# Designing an antibody Fv against a Vibrio kinase

The target is the bifunctional hydroxymethylpyrimidine kinase/phosphomethylpyrimidine kinase from Vibrio.

Target sequence: MPMADVIVSSKYVLEQFTGVKISDVESATQACQKALEMGPKLILVTNIELEEHFTMMLATPKSIYISQRPMLDFETPPAGVGELTAVVFTTCLVKRMSPVAALRHTNNAVYGVLELTYDNGSSELETIAGQYEFVEPTFDFPVKKLMALSMV

Starting heavy chain (HC) and light chain (LC), each numbered sequentially: VH: EVQLVESGAEVKKPGSSVKVSCMASGGSVRRQAFSWVRQAPGQGLEWMGGILSRLGLLNYAQKFQGRVTITADASTSTVYMELSSLRSEDTAVYYCARVILLADGGRITWIMKVWGQGTTVTVSS VL: QSALTQPASLSGSPGQSITISCSGSSSDGVNLDMASWYQQHPGKAPKLIIYDVDFRPSGVSDRLSGSKSGTTASLTISGLQAEDEADYYCSSADSKNRVVFGGGTKLTVL

In silico complex, binder last:
Amino acid sequence: MPMADVIVSSKYVLEQFTGVKISDVESATQACQKALEMGPKLILVTNIELEEHFTMMLATPKSIYISQRPMLDFETPPAGVGELTAVVFTTCLVKRMSPVAALRHTNNAVYGVLELTYDNGSSELETIAGQYEFVEPTFDFPVKKLMALSMV
Amino acid sequence: EVQLVESGAEVKKPGSSVKVSCMASGGSVRRQAFSWVRQAPGQGLEWMGGILSRLGLLNYAQKFQGRVTITADASTSTVYMELSSLRSEDTAVYYCARVILLADGGRITWIMKVWGQGTTVTVSS
Amino acid sequence: QSALTQPASLSGSPGQSITISCSGSSSDGVNLDMASWYQQHPGKAPKLIIYDVDFRPSGVSDRLSGSKSGTTASLTISGLQAEDEADYYCSSADSKNRVVFGGGTKLTVL
Repeated sequence: MPMADVIVSSKYVLEQFTGVKISDVESATQACQKALEMGPKLILVTNIELEEHFTMMLATPKSIYISQRPMLDFETPPAGVGELTAVVFTTCLVKRMSPVAALRHTNNAVYGVLELTYDNGSSELETIAGQYEFVEPTFDFPVKKLMALSMV
Repeated sequence: EVQLVESGAEVKKPGSSVKVSCMASGGSVRRQAFSWVRQAPGQGLEWMGGILSRLGLLNYAQKFQGRVTITADASTSTVYMELSSLRSEDTAVYYCARVILLADGGRITWIMKVWGQGTTVTVSS
Repeated sequence: QSALTQPASLSGSPGQSITISCSGSSSDGVNLDMASWYQQHPGKAPKLIIYDVDFRPSGVSDRLSGSKSGTTASLTISGLQAEDEADYYCSSADSKNRVVFGGGTKLTVL
């Protein structure tokens, strides 16, 4: 898949792009569907908060997928999580992983770095100390397929 | 890739203890999760417990609670399983495994992805 | 004899498909939403072949697939080959996140 067809977006940026307010899985799905109509073939939404979990949503023309991770209660959230997420996801695609495998690995790897950052009390992402998480993540969070997207 | 090499076979008397070691090369015993699984001759697999040292996560199978101790030593890259008060029915092959923690909705299970070669422990009088 | 029940043995002919079942009981707190499967050849350590119900690790043949329906997980091996002759164990977790194995299924290829 050409990388020009791939969008990695925060919830906020996607809301601004589509005009759809995202408050749950169904409204996030609607936002992704609207954005897919505008040309991209693959959309990753990096940061949908649902109660005690962060949710990542992957949208293709045929299907919606989610992967969730526990929320970590940082006093001050570290900067650069969105950038890290985008880099890991795009690297997975460049390595020819399927989009679903890329979603799974990205959520796992980002969580591994975040959890280490949280456990160490660090103000900056522990990307060096946590580099092992990019290769073999400690935790594996399942990817769940939602119903196929409507063609109508 | 992590490789796991276990200590050699042991012969023990009833009432004694055994401590099996598992050296993990190419990884971190502090940051990675590990489990111990045993298999008696002609029998199925039994999970004994698992450890993730960095998070203080330690879980034992109920059958072995009070008799099993699982530890990790980062300085030697080694995971240990100690089983006390040995009986003849503890005769088995003891496997260490590197684990992925599959996590969904607060549920966690230990997925044994990489296995050691196994250590035979024989308990006989 | 655990909370996970497998047939003790199954057999099939080369080229056939076979399905190994693994049934849990919700009353035991064991569900199969997180089921995994291990293959063990005689004298060898077990090998992970399926986890998270249907996820196949790299290096595992696409002839092996997993599924779940209700309280039953299934491992299907299509196009049976001699190398598929082994013991197969299902696994999942109980309500206290402890691993439970099924009793194992000896698969013979005739």

All structures and binding outcomes here are computed predictions, and none has been measured in an experiment.

## CDR-H2 and the target helix around E115

What does HC R54N, in CDR-H2, do to the starting design?

Result: A predicted loss. Arginine forms a salt bridge with target E115 and rests against target L116, whereas the shorter, neutral asparagine offers only a hydrogen bond to E115. The starting design remains the parent sequence, the best so far and the base for the next trial.

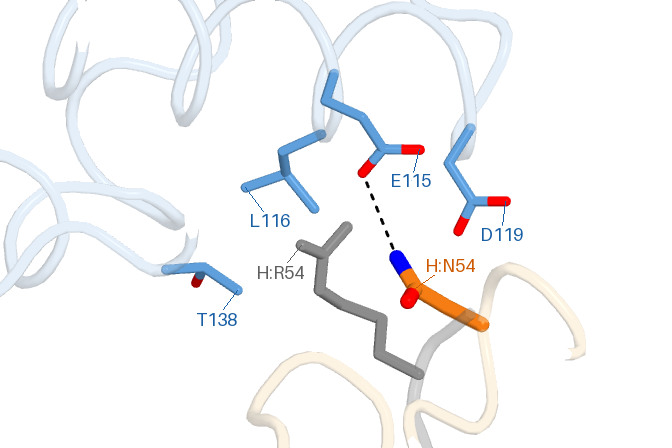
HC R54N near target E115 and L116, with the old side chain gray, the new one orange and target residues blue. These views use one predicted model apiece and draw its polar contacts as dashes; the description keeps to bonds found in a majority of the models.

How does the neighbouring replacement HC L55R fare?

Result: It is predicted to be advantageous and enters the parent sequence. Leucine lies against target E115 and F139. Arginine gives up the F139 contact but adds a salt bridge to E115, while HC R54 gains one to target D119. A positive charge probably suits this acidic stretch of helix.

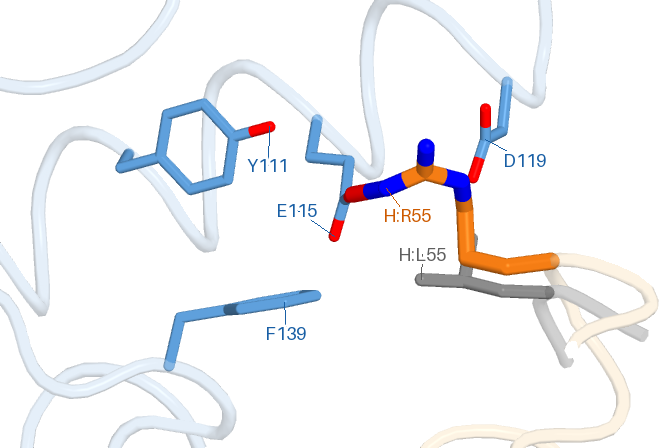
HC L55R with target Y111, E115, D119 and F139.

What happens when HC L52I and R55K in CDR-H2 join HC L101I in CDR-H3?

Result: The combination is predicted to be damaging and is dropped. Lysine keeps the salt bridge to target E115 and adds one to D119. HC I101 preserves leucine's backbone hydrogen bonds to target T138 and D140 and its packing on F139. HC I52, however, only grazes F139, where leucine rested on both T138 and F139. That makes it a suspect, though this trial cannot separate the three.

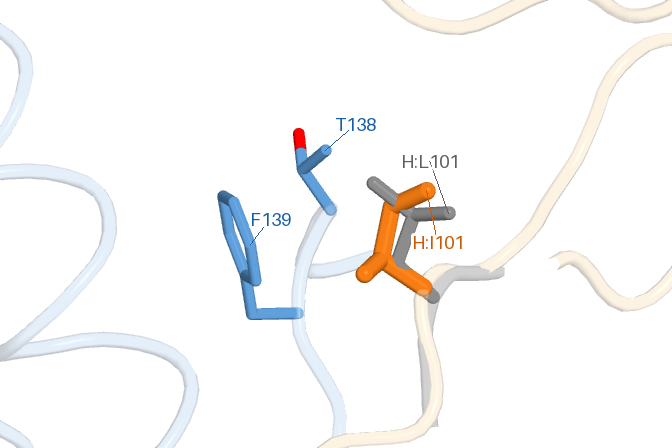
HC L101I with target T138 and F139.

What about HC L52V alone?

Result: A large predicted loss, so leucine stays. Valine holds no lasting contact with the target. One carbon shorter and branched nearer the backbone, it probably cannot reach target T138 and F139.

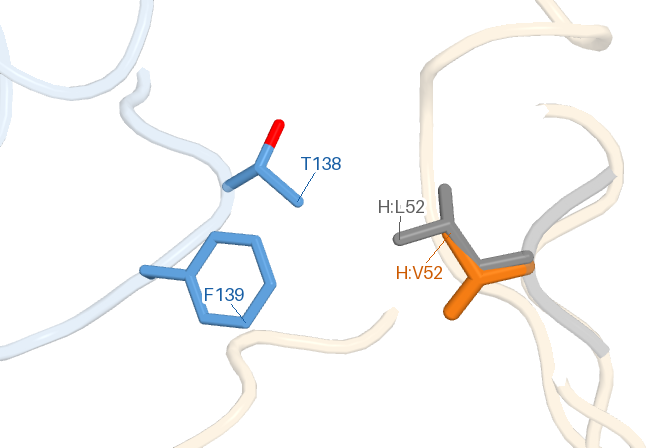
HC L52V with target T138 and F139.

How do HC L52R, R55I and I100Y fare together with LC D52E in CDR-L2?

Result: They are predicted to be severely damaging and are discarded. The complex cannot be modelled with confidence, so the new contacts are unknown. The set removes HC L52 from target F139 and HC R55 from target E115, and also alters LC D52, the partner of target R104, and HC I100, which skims target T138 and D140.

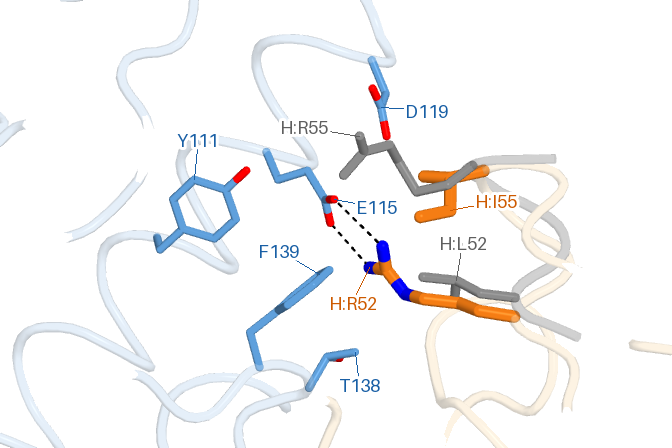
HC L52R and R55I with target Y111, E115, D119, T138 and F139.

## The heavy-chain loops and target residues Y132 to P142

What follows from HC R54H combined with HC I100T, A103V and T109E in CDR-H3?

Result: A predicted gain, and all four are carried forward. Histidine trades arginine's salt bridges with target E115 and D119 for a hydrogen bond and packing against E115. HC R31 takes over both bridges, and HC S28 settles against target Y132.

Where isoleucine made only glancing contact, HC T100 hydrogen-bonds to the backbone of target P137 and lies against F139 and D140. HC V103 retains alanine's backbone hydrogen bond to target D140 and its packing on F141. HC position 109 has no steady contact either way. The credit belongs to the group.

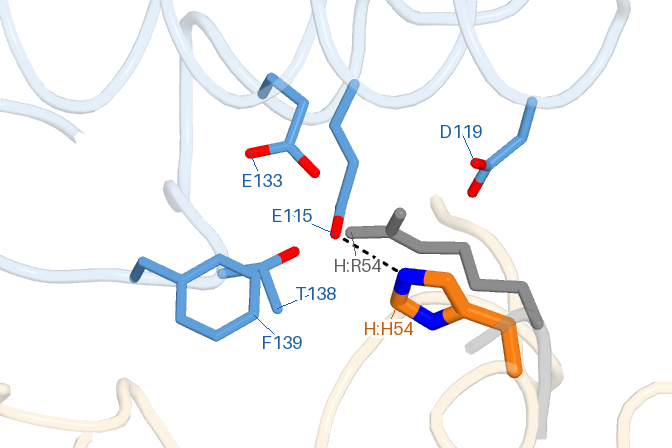
HC R54H with target E115, D119, T138 and F139.

What does HC G27S do in CDR-H1?

Result: It is predicted to be tolerated, with no clear change, and the parent sequence keeps glycine. Glycine just brushes target Y132 and serine makes no steady contact, so this position seems to contribute little.

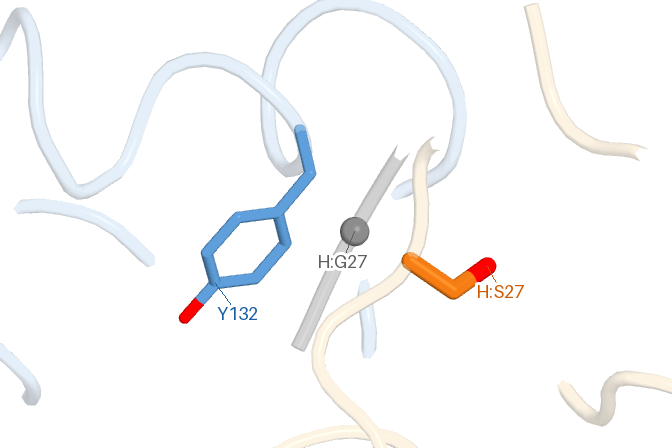
HC G27S with target Y132.

How does the design respond to HC S28N, HC V103P and, in CDR-L2, LC F55Y?

Result: The predicted loss is large, and none is kept. Asparagine still meets target Y132, while tyrosine keeps phenylalanine's contact with target R104 but loses A101. Proline still touches target F141 but, having no amide hydrogen to donate, loses the backbone bond to D140. That is a plausible cause, although HC L52 also leaves target F139.

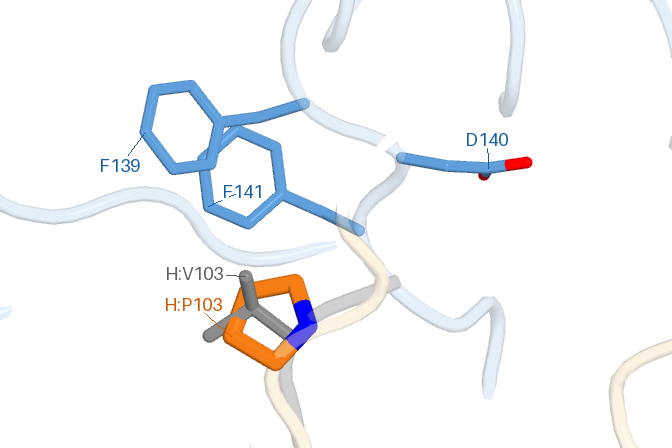
HC V103P with target F139, D140 and F141.

What comes of HC R30Y in CDR-H1 with LC A93I and N97D in CDR-L3?

Result: The trio is predicted to be advantageous and joins the parent sequence. None of these positions steadily touches the target before or after, and HC T100 loses its packing on target F139. The contacts do not explain this gain.

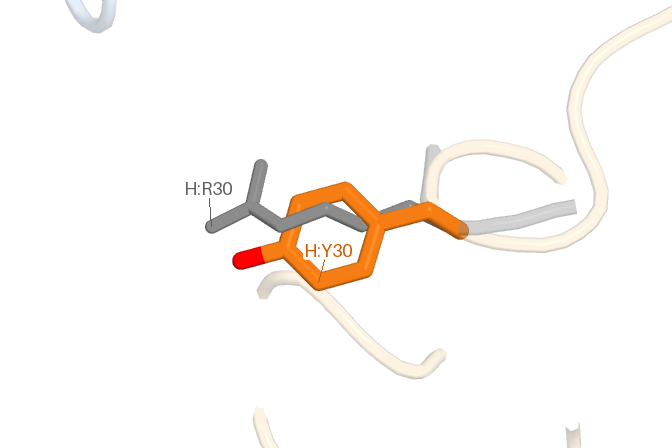
HC R30Y, with no target residue near enough to be drawn.

What if HC S28Y, V99Q and V103L are made along with LC D52E?

Result: A large predicted loss leaves the parent sequence unchanged. HC Y28 still contacts target Y132, HC Q99 grazes target T138 as valine did, and HC L103 adds packing on target F139. LC E52 keeps the salt bridge to target R104, but its longer side chain brings negative charge near target D140. The hydrogen bond from LC Y51 to D140 disappears too. Repulsion may contribute, though no replacement is isolated.

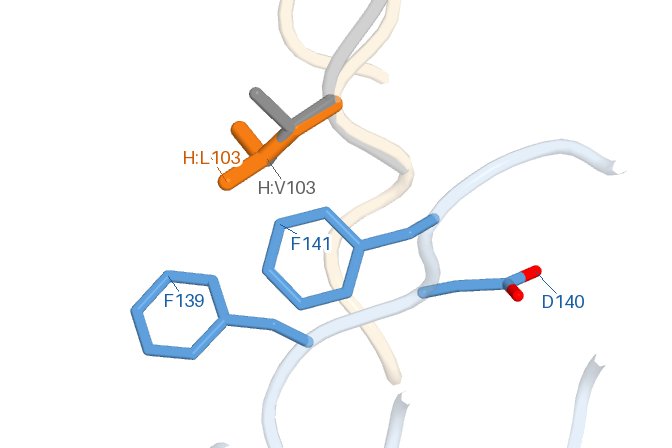
HC V103L with target F139, D140 and F141.

## Around target E115, E136 and R104

What does returning to arginine with HC H54R do?

Result: It is predicted to be damaging, so histidine stays. In place of histidine's hydrogen bond and packing on target E115, arginine forms salt bridges with E115 and D119 and a hydrogen bond to T138. But HC R31 loses those same two bridges, and HC Q32 slips off target Y132. The two arginines appear to compete for the same acids, which histidine leaves available to HC R31.

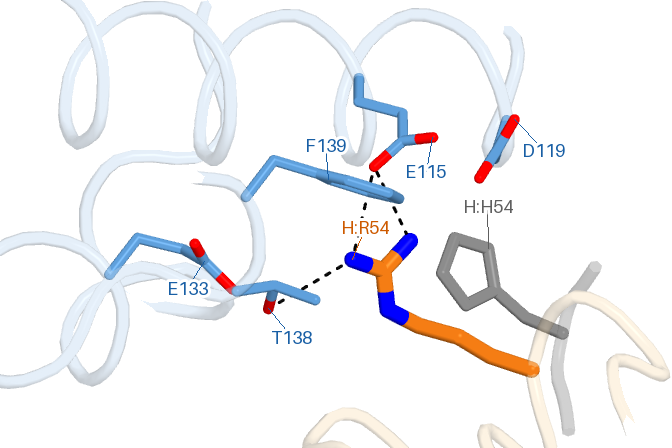
HC H54R with target E115, D119, T138 and F139.

How do HC R98H and V114D in CDR-H3 fare alongside LC D52F and F55L?

Result: They bring a predicted loss and are set aside. Histidine gives up arginine's salt bridge to target E136, and HC D114 puts a like charge beside that glutamate, which valine only brushed. LC F52 rests on target P142 instead of pairing with R104, while LC L55 loses target A101 and scarcely reaches R104. Two charge pairs vanish together, and either could matter.

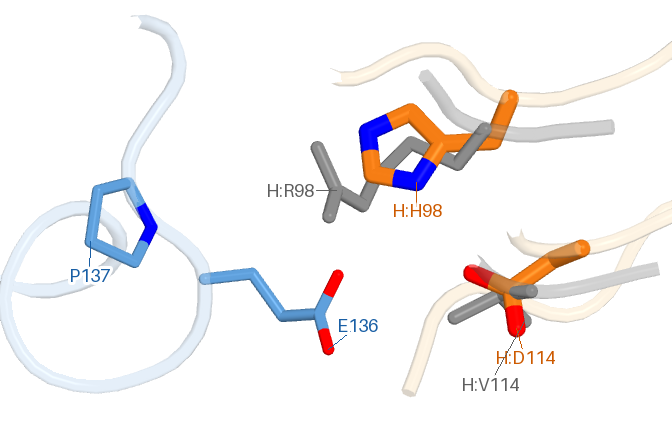
HC R98H and V114D with target E136 and P137.

What is the effect of HC H54K with LC D52I and F55Y?

Result: This set is predicted to be strongly damaging and is not retained. Lysine forms a salt bridge with target E115 while HC R31 loses its own, echoing the competition seen with arginine. LC I52 cannot pair with the charge of target R104, and LC Y55 only skims target A101 and R104. The loss may come from both chains.

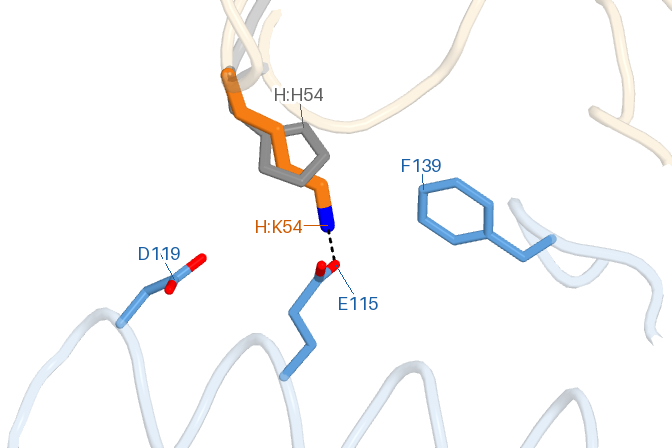
HC H54K with target E115, D119 and F139.

## The contacts around target F139

What does HC L52I do by itself?

Result: A large predicted loss, and leucine is retained. Its packing on target F139 disappears with isoleucine, and HC S28 and Q32 lose their hold on target Y132. The two side chains are the same size, so shape probably matters: isoleucine, like valine, branches next to the backbone.

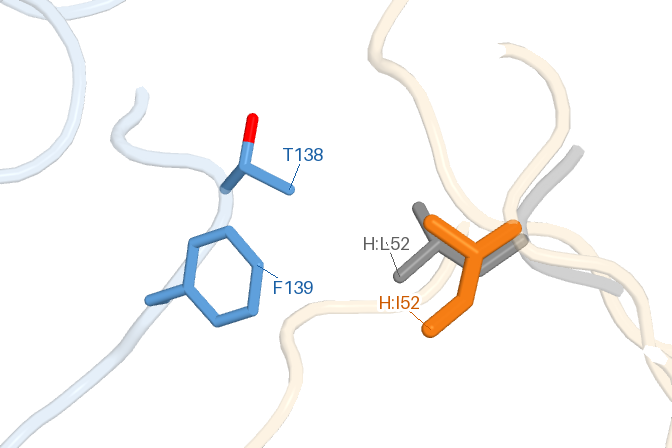
HC L52I with target T138 and F139.

How does the reversion HC R55L fare in this parent sequence?

Result: It is predicted to be damaging, and arginine stays. Here arginine hydrogen-bonds to target Y111, forms a salt bridge with E115 and lies against F139. Leucine keeps only the F139 contact. Together with the earlier predicted gain from HC L55R, this suggests that the charged tip adds something that nonpolar packing cannot supply.

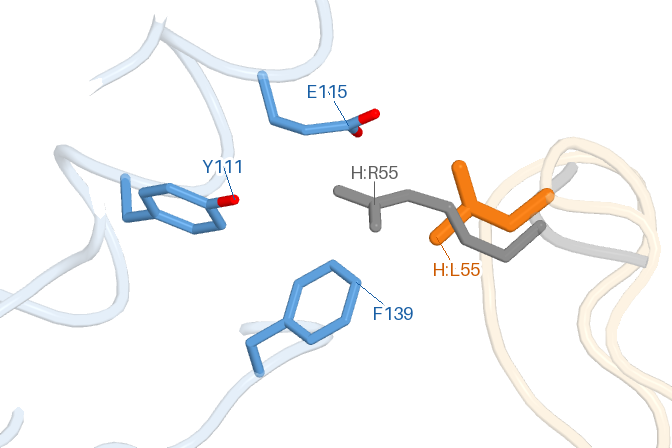
HC R55L with target Y111, E115 and F139.

What happens with HC R55H, R98G and L101I plus LC F55L?

Result: The predicted loss is large, so the parent sequence stands. HC H55 hydrogen-bonds to target E115 but lacks arginine's salt bridge and its contacts with Y111 and F139. HC G98 abandons target E136, and LC L55 hardly reaches target R104. HC I101 again keeps leucine's contacts, so the other three seem likelier causes.

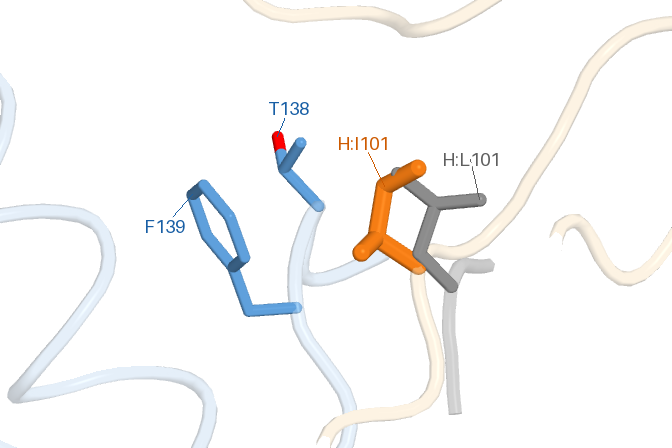
HC L101I with target T138 and F139.

## What the target asks of a binder

The best design carries HC R30Y, R54H, L55R, I100T, A103V and T109E, with LC A93I and N97D. It shows a large predicted gain over the start, and its interface is modelled with confidence.

Final sequence: VH: EVQLVESGAEVKKPGSSVKVSCMASGGSVYRQAFSWVRQAPGQGLEWMGGILSHRGLLNYAQKFQGRVTITADASTSTVYMELSSLRSEDTAVYYCARVTLLVDGGRIEWIMKVWGQGTTVTVSS VL: QSALTQPASLSGSPGQSITISCSGSSSDGVNLDMASWYQQHPGKAPKLIIYDVDFRPSGVSDRLSGSKSGTTASLTISGLQAEDEADYYCSSIDSKDRVVFGGGTKLTVL

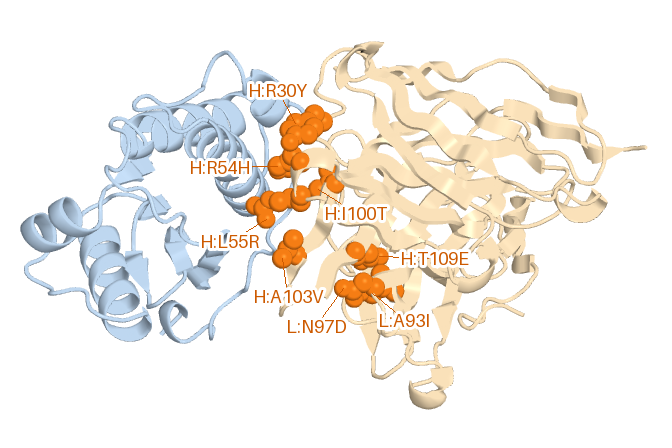
The final complex, with the target pale blue, the binder pale orange and side chains that differ from the start as orange spheres.

Single replacements give the firmest evidence. The predictions favor leucine at HC 52 against target F139, arginine at HC 55 against target E115, and histidine over arginine at HC 54, where it leaves target E115 and D119 available to HC R31.

The remaining preferences rest on modelled contacts and grouped replacements. Along the target's loop, the predictions favor a small polar HC T100 near P137, and backbone hydrogen bonds from HC L101 and V103 to T138 and D140, with their nonpolar side chains on F139 and F141. They also favor opposite charges, pairing HC R98 with target E136 and LC D52 with target R104, and the ring of LC F55 over target A101 and R104. HC D104 pairs with target K144, though no trial tests it.

The predictions argue against valine or isoleucine at HC 52 and against a long positive side chain at HC 54 that displaces HC R31. Less firmly, they discourage proline at HC 103 and extra negative charge near target E136 or D140.